# Design review of a minibinder against Cerebellin-3

The target was Cerebellin-3 from Hemiptera, possibly a single domain of the protein. Its site combined loops offering exposed backbone and small hydrophobic side chains with neighbouring strands and charged residues.

Target sequence: MLSLFVTLTALSGALAANPEPARGVIGQKKLATAVDCSGPVGFTGVGSSKVHPSGLISYKSTLVDHGVGFSRETGEFTVHCPGIYHIAFAAYGNSDNTRVVLRKRTNSEDWKDVLAAGGPHSSGGSNQILLELNVGDQTGLWLKEGTLAPEPIPSTTFTAFRIAKK

Starting minibinder, 85 residues: MKTFTVKSAKATFDEYDDFYVIRVVFKFKDDDDEEQDTLGTFKYYEEDGEIEEDNEGYYYPEELIDAGEQYIKNFEEIKDKLLNQ

Predicted structure:
């Protein structure tokens, strides 16, 4: 005959409600505020992850990500802090016609081609530019022709940083 | 407490997840009492009219979120204008 004894231990631990966690909780990434452009703004996206159906390149990781606004998953940079930006990119692929295009859009204009690298008889290339960017402007790198090679050492990058406030 | 005023906005449709992305440029006065611009990005779900912030790693002040939601609450009435800018 099996007797079931249920010992109900109701631990109503009134754990004293801890005050809200102090700001700067360990392990939590500190987000930049949308209204504070005093800090550094810059990113480097490294290694192509996915080429979206439109041709927009996304990235496996970032090496630098300050002042945010860059999404490695979409491949888009969205400007929260206006200024003069140095933009540099490189892309290399498996084909001899790899070409990429830096594009920009604003709140009033759709995507426009700005600068290219690579092209016919080339497995890719690199280029750089200074752009004056306003709040709401976006930039990204599009694969226009060819393919991007997956590599253990990444050869596709997208970098921007603000060199001066405006 | 900062006050955010809408300067301009643009919307795009995300066909993969069926929402609108609405980018709103705001004006505000900073701590030095100087006029500045900033961006608030929001998702609008047409199915139920819900609005959520899309902060992209920025912390949005509550006042900015409130201004954005107030501006977008009637998105269906302003939709064509925002999509065609």
């Amino acid at each position: 005959m099996l007797s079931l004894f249920v010992t109900l231990t109701a631990l109503s631990g009134a754990l004293a409600a801890n005050p809200e966690p102090a700001r700067g909780v360990i392990g939590q990434k500190k987000l930049a505020t949308a209204v504070d452009c005093s800090g550094p703004v810059g990113f480097t996206g490294v290694g192509s992850s996915k080429v979206h159906p439109s041709g927009l390149i996304s990235y496996k990781s970032t090496l630098v990500d300050h002042g945010v606004g860059f999404s490695r998953e979409t491949g888009e940079f969205t400007v929260h802090c206006p200024g003069i930006y140095h933009i540099a990119f490189a892309a290399y692929g498996n084909s001899d016609n790899t070409r990429v295009v830096l594009r920009k859009r604003t709140n009033s204009e759709d995507w426009k081609d700005v600068l290219a690298a690579g092209g016919p008889h080339s497995s890719g290339g690199s280029n750089q530019i200074l752009l004056e960017l306003n709040v709401g402007d976006q930039t990204g790198l599009w694969l226009k022709e060819g393919t991007l090679a997956p590599e253990p050492i990444p050869s596709t990058t997208f970098t921007a940083f603000r060199i001066a406030k405006k | 407490m900062k006050t955010f005023t809408v300067k301009s906005a643009k919307a795009t449709f995300d066909e993969y997840d069926d929402f609108y992305v609405i980018r709103v440029v705001f004006k505000f006065k900073d701590d030095d009492d100087e006029e500045q611009d900033t961006l608030g990005t929001f998702k609008y779900y047409e199915e139920d009219g819900e609005i959520e912030e899309d902060n992209e790693g920025y912390y949005y002040p509550e006042e900015l979120i409130d201004a954005g939601e107030q501006y977008i609450k009637n998105f269906e009435e302003i939709k064509d204008k925002l999509l065609n800018q």

Binding was never measured, and every structure and outcome here is a computed prediction.

At the start, binder Y58, Y59 and Y60 lay along target A32 to A34, with target H80 alongside. Binder F4 and F28 met target V35, while binder V25, D37 and L39 covered target V135, G136 and H80. Each variant was made from, and compared with, the best design so far, called the template.

## N55P

For N55P, the predicted effect on binding was a decrease. Binder N55, in a loop, had only grazed target L31, yet the proline variant could not be placed reliably. So faint a contact does not explain the loss, though proline may have constrained the backbone leading into the binder's tyrosines.

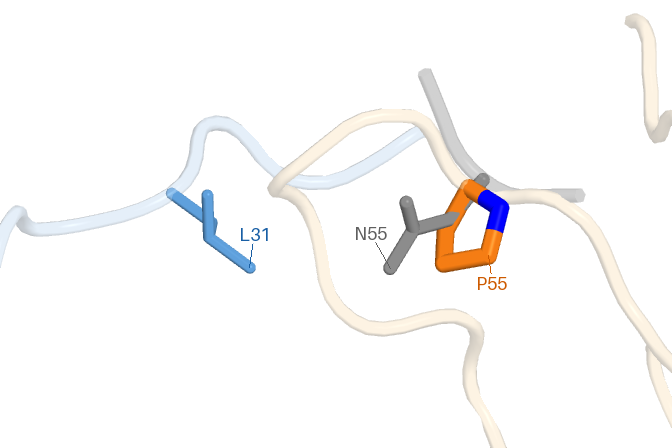
N55P overlaid on the earlier pose near target L31, with the old side chain gray, the new one orange and the target's residues blue. Each close-up shows one of several predicted models, with close polar atoms joined by dashes; the text counts only contacts that most of the models share.

## F28Y and D37E

Carrying F28Y and D37E, the binder was predicted to attach less firmly. Binder F28 in strand 2 had rested on target V35, and D37 in strand 3 on target V135. The variant had no dependable pose, so neither the added hydroxyl nor the longer acid could be singled out.

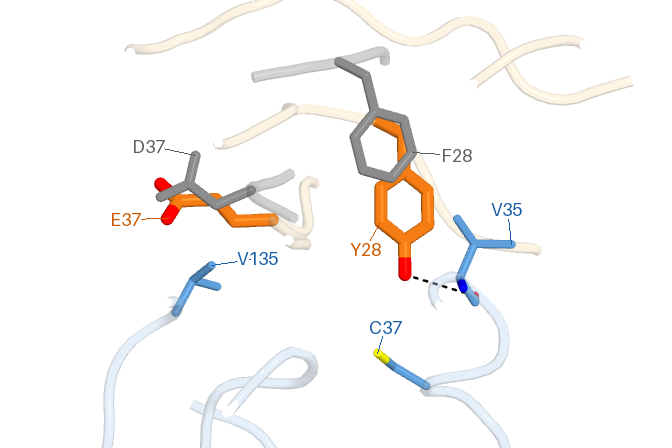
F28Y and D37E with target V35, C37 and V135.

## T12D and Q85N

With T12D and Q85N, modelled recognition of the target improved greatly. In binder strand 1, T12 had hardly reached target R105, whereas D12 formed a salt bridge with it. The binder's terminal residue remained marginal, brushing target N107 and S108 as glutamine and S108 to D110 as asparagine.

The pose shifted. Binder A9 gained a backbone hydrogen bond to target N107, binder K10 settled against target R105, and binder R23 paired with target E76, while binder Y60 and P61 lost their packing on target H80 and V35, respectively. An acid suited R105, which already had binder R23 nearby, so D12 was the likelier contributor, although it was not tested alone. Both changes entered the template.

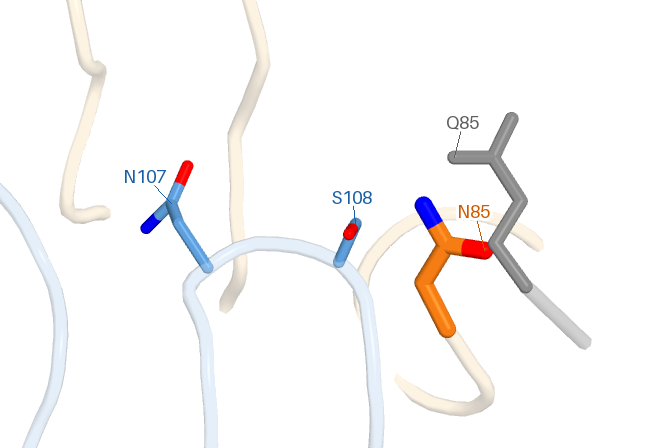
Q85N with target N107 and S108.

## D37E

D37E alone seemed to hurt predicted binding badly. Binder D37 had lain against target V135, and with glutamate no reliable pose emerged. This template appeared intolerant of the extra methylene, for reasons the contacts did not reveal.

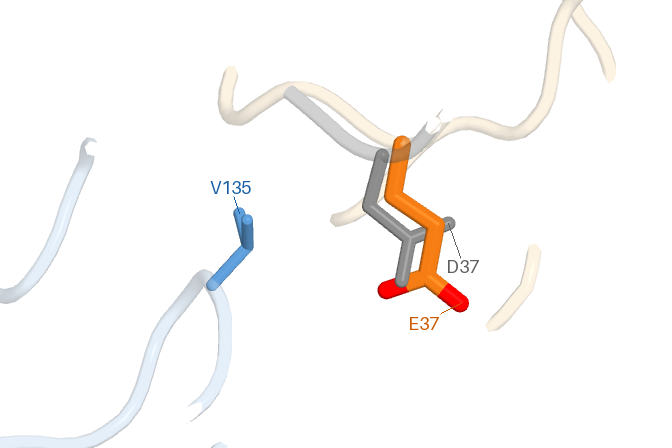
D37E with target V135.

## K10R and D12T

Computed binding decreased with K10R and D12T. In strand 1, binder R10 still lay against target R105 and N107 and bonded to the N107 backbone, but lacked the lysine's salt bridge to target D110. Binder T12 gave up the bridge to R105. The pose moved, and binder A9 and R23 lost their backbone bonds to N107. Weaker charge pairing was a plausible cause.

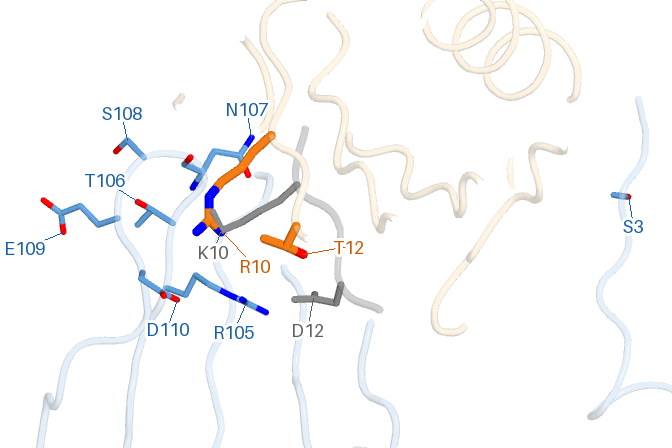
K10R and D12T with target S3 and R105 to D110.

## K10W and D12G

The binder bearing K10W and D12G was expected to hold less firmly. Its W10 lay against target N107, S108 and G136, while G12 made no lasting contact. The salt bridges to target D110 and R105 vanished, as did hydrogen bonds from binder S8 and A9 to N107. Added packing in the shifted pose apparently could not replace these polar links.

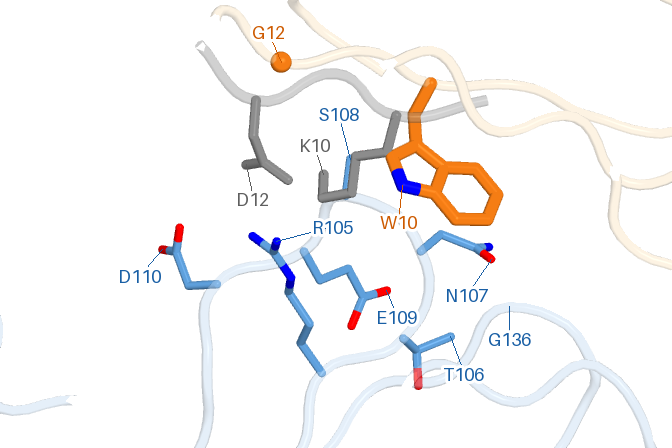
K10W and D12G with target R105 to D110 and G136.

## D12E and Y60W

Once D12E and Y60W were made, predicted recognition deteriorated sharply. Binder E12 kept the salt bridge to target R105, and binder loop residue W60 added target H80 to the tyrosine's contact with A34. However, the pose shifted and binder S8 and A9 lost their bonds to target N107. Either larger side chain might have displaced the binder.

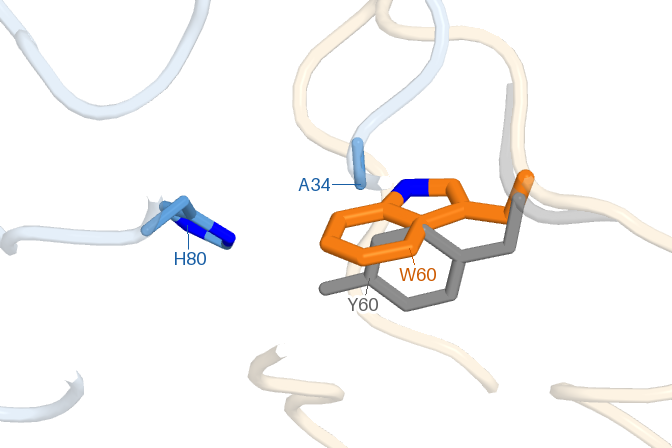
Y60W with target A34 and H80, the old binder overlaid on the new pose.

## Q36K and P61D

Q36K and P61D together seemed to help modelled binding. Binder position 36, in strand 3, had no stable target contact before or after. In the binder loop, P61 had skimmed target T33, and D61 skimmed T33 and V35. The pose moved, but the contacts did not explain the gain. Both changes were carried forward.

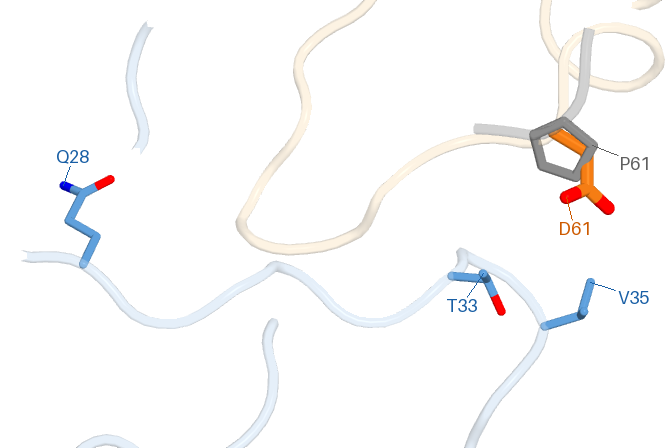
P61D with target Q28, T33 and V35.

## D12Y and Y59F

The prediction for D12Y with Y59F was a large decrease in binding. Binder F59 preserved the loop's backbone hydrogen bonds to target A32 and A34 and added packing on T33. Binder Y12, however, scarcely reached target R105, and the bond from binder A9 to target N107 disappeared. Losing the R105 salt bridge looked more important than losing the hydroxyl, although the two were not separated.

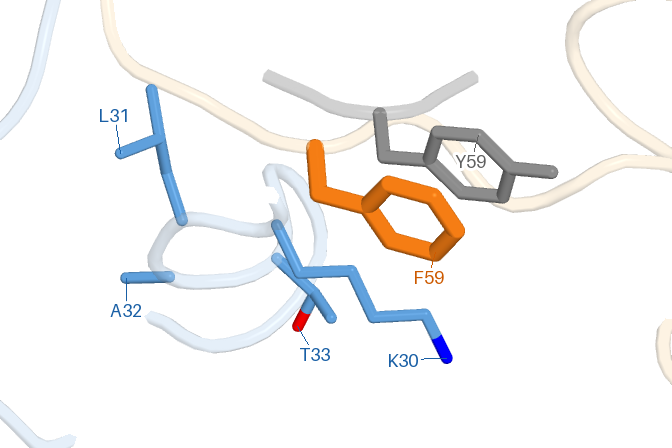
Y59F with target K30, L31, A32 and T33.

## K10R and D37E

Carrying K10R and D37E, the binder was predicted to attach about as firmly as before. Binder R10 traded the salt bridge with target D110 for hydrogen bonds to the backbone of target T106 and E109. Binder E37 stayed on target V135 in a shifted pose. The cost of glutamate thus seemed to depend on context, perhaps offset by R10 or the newer template. Neither change was kept.

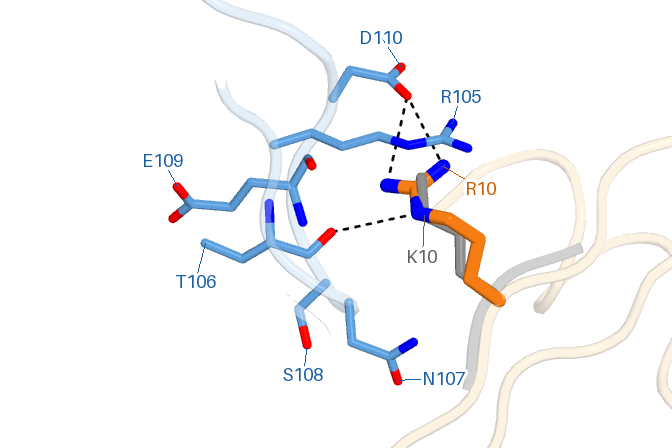
K10R with target R105 to D110.

## V25I and T38I

With V25I and T38I, computed recognition deteriorated. In strand 2, binder I25 retained target N107 but lost V135. In strand 3, binder I38 still met target V35 but lacked threonine's hydrogen bond to the A34 backbone. The pose shifted and binder A9 released target N107, suggesting that extra bulk at one or both positions disturbed the fit.

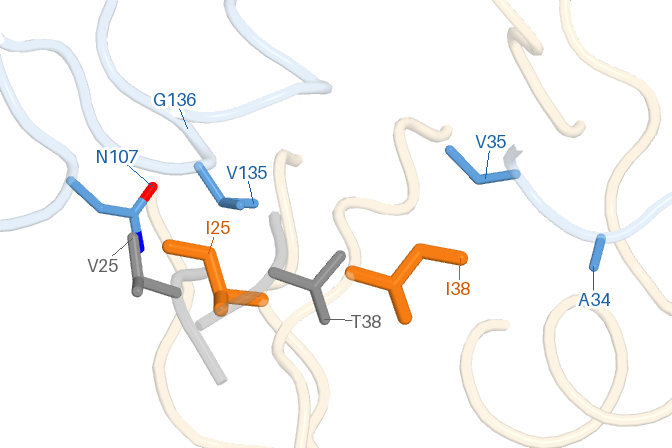
V25I and T38I with target A34, V35, N107, V135 and G136.

## T38S

T38S seemed to matter little for predicted binding. Binder S38 only brushed target A34 and V135, giving up threonine's hydrogen bond and its packing on target V35. As the pose moved, binder Y58 gained a bond to the backbone of target G67, while binder F4 left V35 and binder R23 left target E76. Gains and losses may have cancelled, and the template stood.

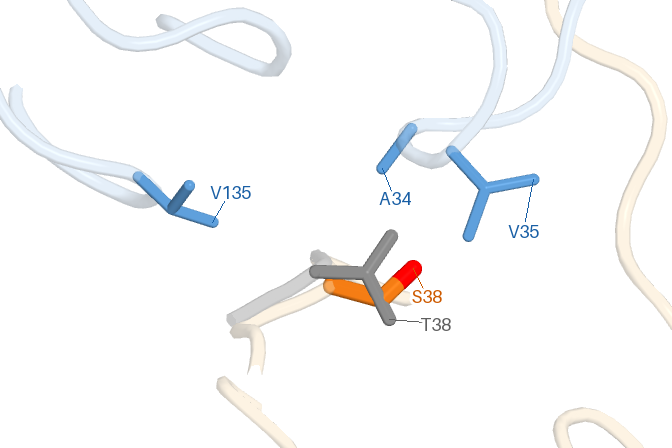
T38S with target A34, V35 and V135.

## K10S and V25T

Modelled binding fell steeply for K10S and V25T. Binder S10 lost the salt bridge to target D110 and only grazed N107 and S108. Binder T25 retained just a trace of valine's contact with target N107 and V135, and binder A9 lost its bond to N107. Position 10 probably needed reach and position 25 a nonpolar surface, but their shares were unresolved.

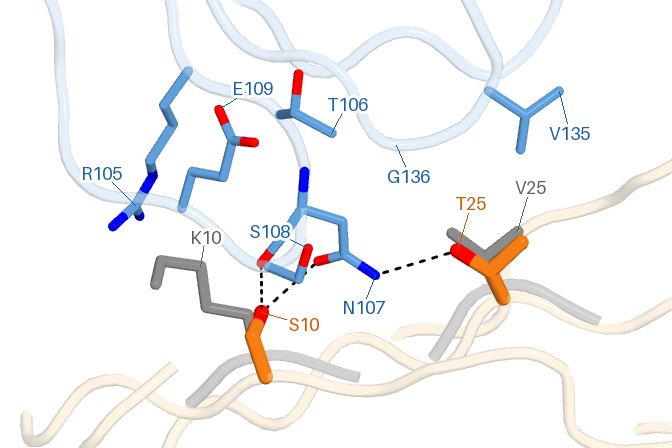
K10S and V25T with target R105 to E109, V135 and G136.

## L39H

With L39H, the binder was expected to attach far less firmly. Its L39, in strand 3, had leaned on target H80, and the variant could not be positioned with confidence. A flat, polar imidazole was presumably a poor substitute for leucine's hydrophobic surface.

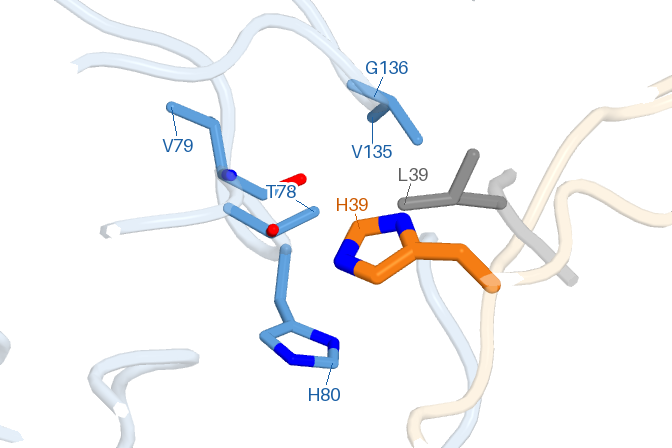
L39H with target T78, V79, H80, V135 and G136.

## D12T and D37E

Making D12T and D37E left predicted recognition much poorer. Binder E37 still met target V135, but T12 lost the salt bridge to target R105. Binder K10 also lost its packing on R105, and binder A9 and V25 came away from target N107. The damage clustered around R105 and N107, pointing to D12T without clearing D37E.

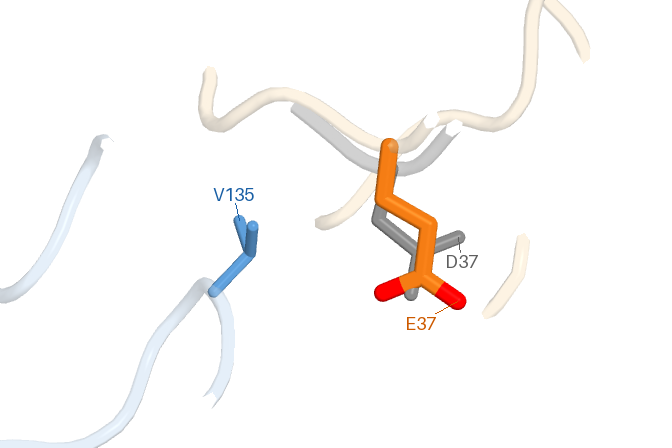
D37E with target V135.

## F4I and G57V

F4I with G57V seemed to hurt computed binding severely. Both lay in binder loops. I4 lost phenylalanine's contact with target V35, while V57 pressed on target V68, which glycine had only skimmed. In the shifted pose, binder F28 also left V35, and binder T38 and A9 lost hydrogen bonds. Reduced aromatic cover, the loss of glycine's flexibility, or both could have been responsible.

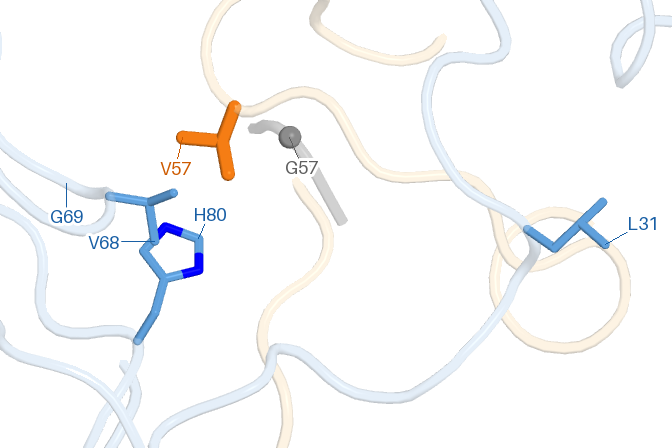
G57V with target L31, V68, G69 and H80.

## T38A

For T38A, the predicted effect on binding was an increase. Binder A38 gave up the hydrogen bond to target A34 and only lightly touched A34, V35 and V135. Elsewhere, binder E56 gained a backbone-to-backbone bond with target G69, and binder Y58 both packed against and bonded to target G67, though binder R23 lost its bridge to target E76.

A smaller residue may have let the binder loop settle. Serine had also allowed the G67 bond, but without the G69 bond and at the cost of binder F4's contact. T38A joined the template.

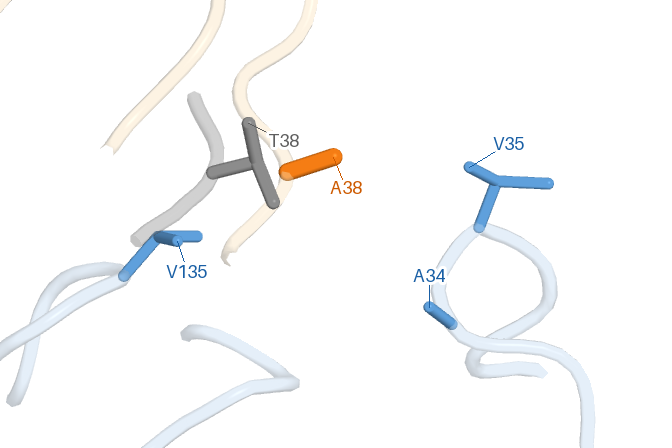
T38A with target A34, V35 and V135.

## L39T and E50Q

Carrying L39T and E50Q, the binder was predicted to hold much less firmly. Binder L39 had covered target H80 and G136, whereas E50 in binder strand 4 had no persistent contact. No trustworthy pose was found. Given the L39H result, losing leucine was the likelier cause, though E50Q was not tested separately.

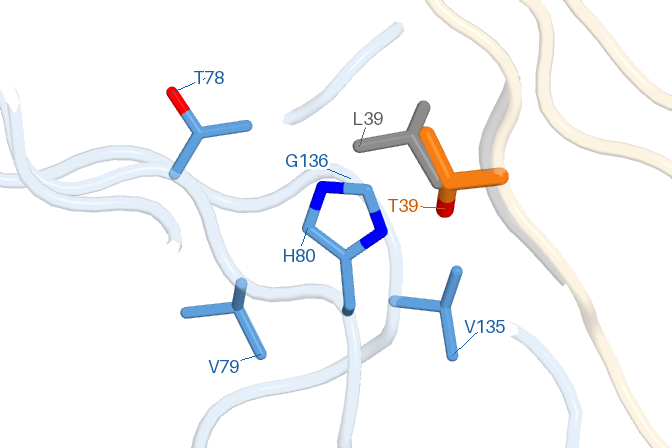
L39T overlaid on the earlier pose, with target T78, V79, H80, V135 and G136.

## The resulting design

The best design carried T12D, Q36K, T38A, P61D and Q85N. It was predicted to bind far better than the start, with a confidently modelled interface.

Final sequence: MKTFTVKSAKADFDEYDDFYVIRVVFKFKDDDDEEKDALGTFKYYEEDGEIEEDNEGYYYDEELIDAGEQYIKNFEEIKDKLLNN

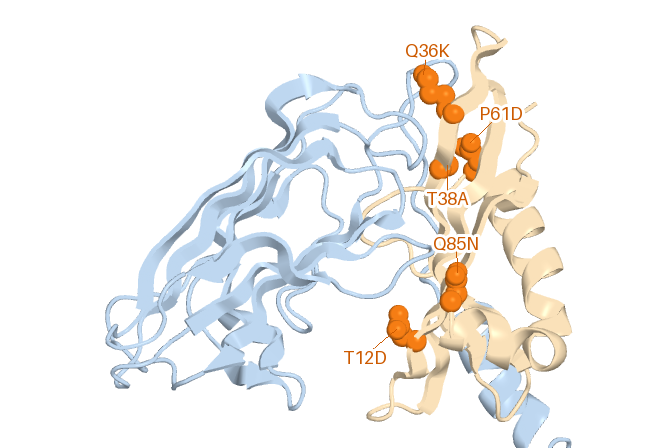
The whole final complex, with the target pale blue, the binder pale orange and side chains differing from the start as orange spheres.

## What this target wants from a binder

At target R105, N107 and D110, the predictions favored aspartate at binder position 12 and a long, positive side chain at 10. The backbone bond from binder A9 to N107 was repeatedly missing in poorer variants.

The models also favored keeping binder L39 against target H80 and G136, binder V25 against target V135, and binder F4 and F28 around target V35. The binder's tyrosines at 58 to 60 supplied aromatic packing and hydrogen bonds to the backbone of target A32, A34 and G67. Alanine did best at binder position 38, despite sacrificing a hydrogen bond.

The predictions argued against polar replacements at binder position 39 and removing the acid at 12, and made glutamate at 37 a risk. Larger residues at binder positions 12, 25, 38, 57 and 60 also fared poorly, although that evidence came only from paired changes.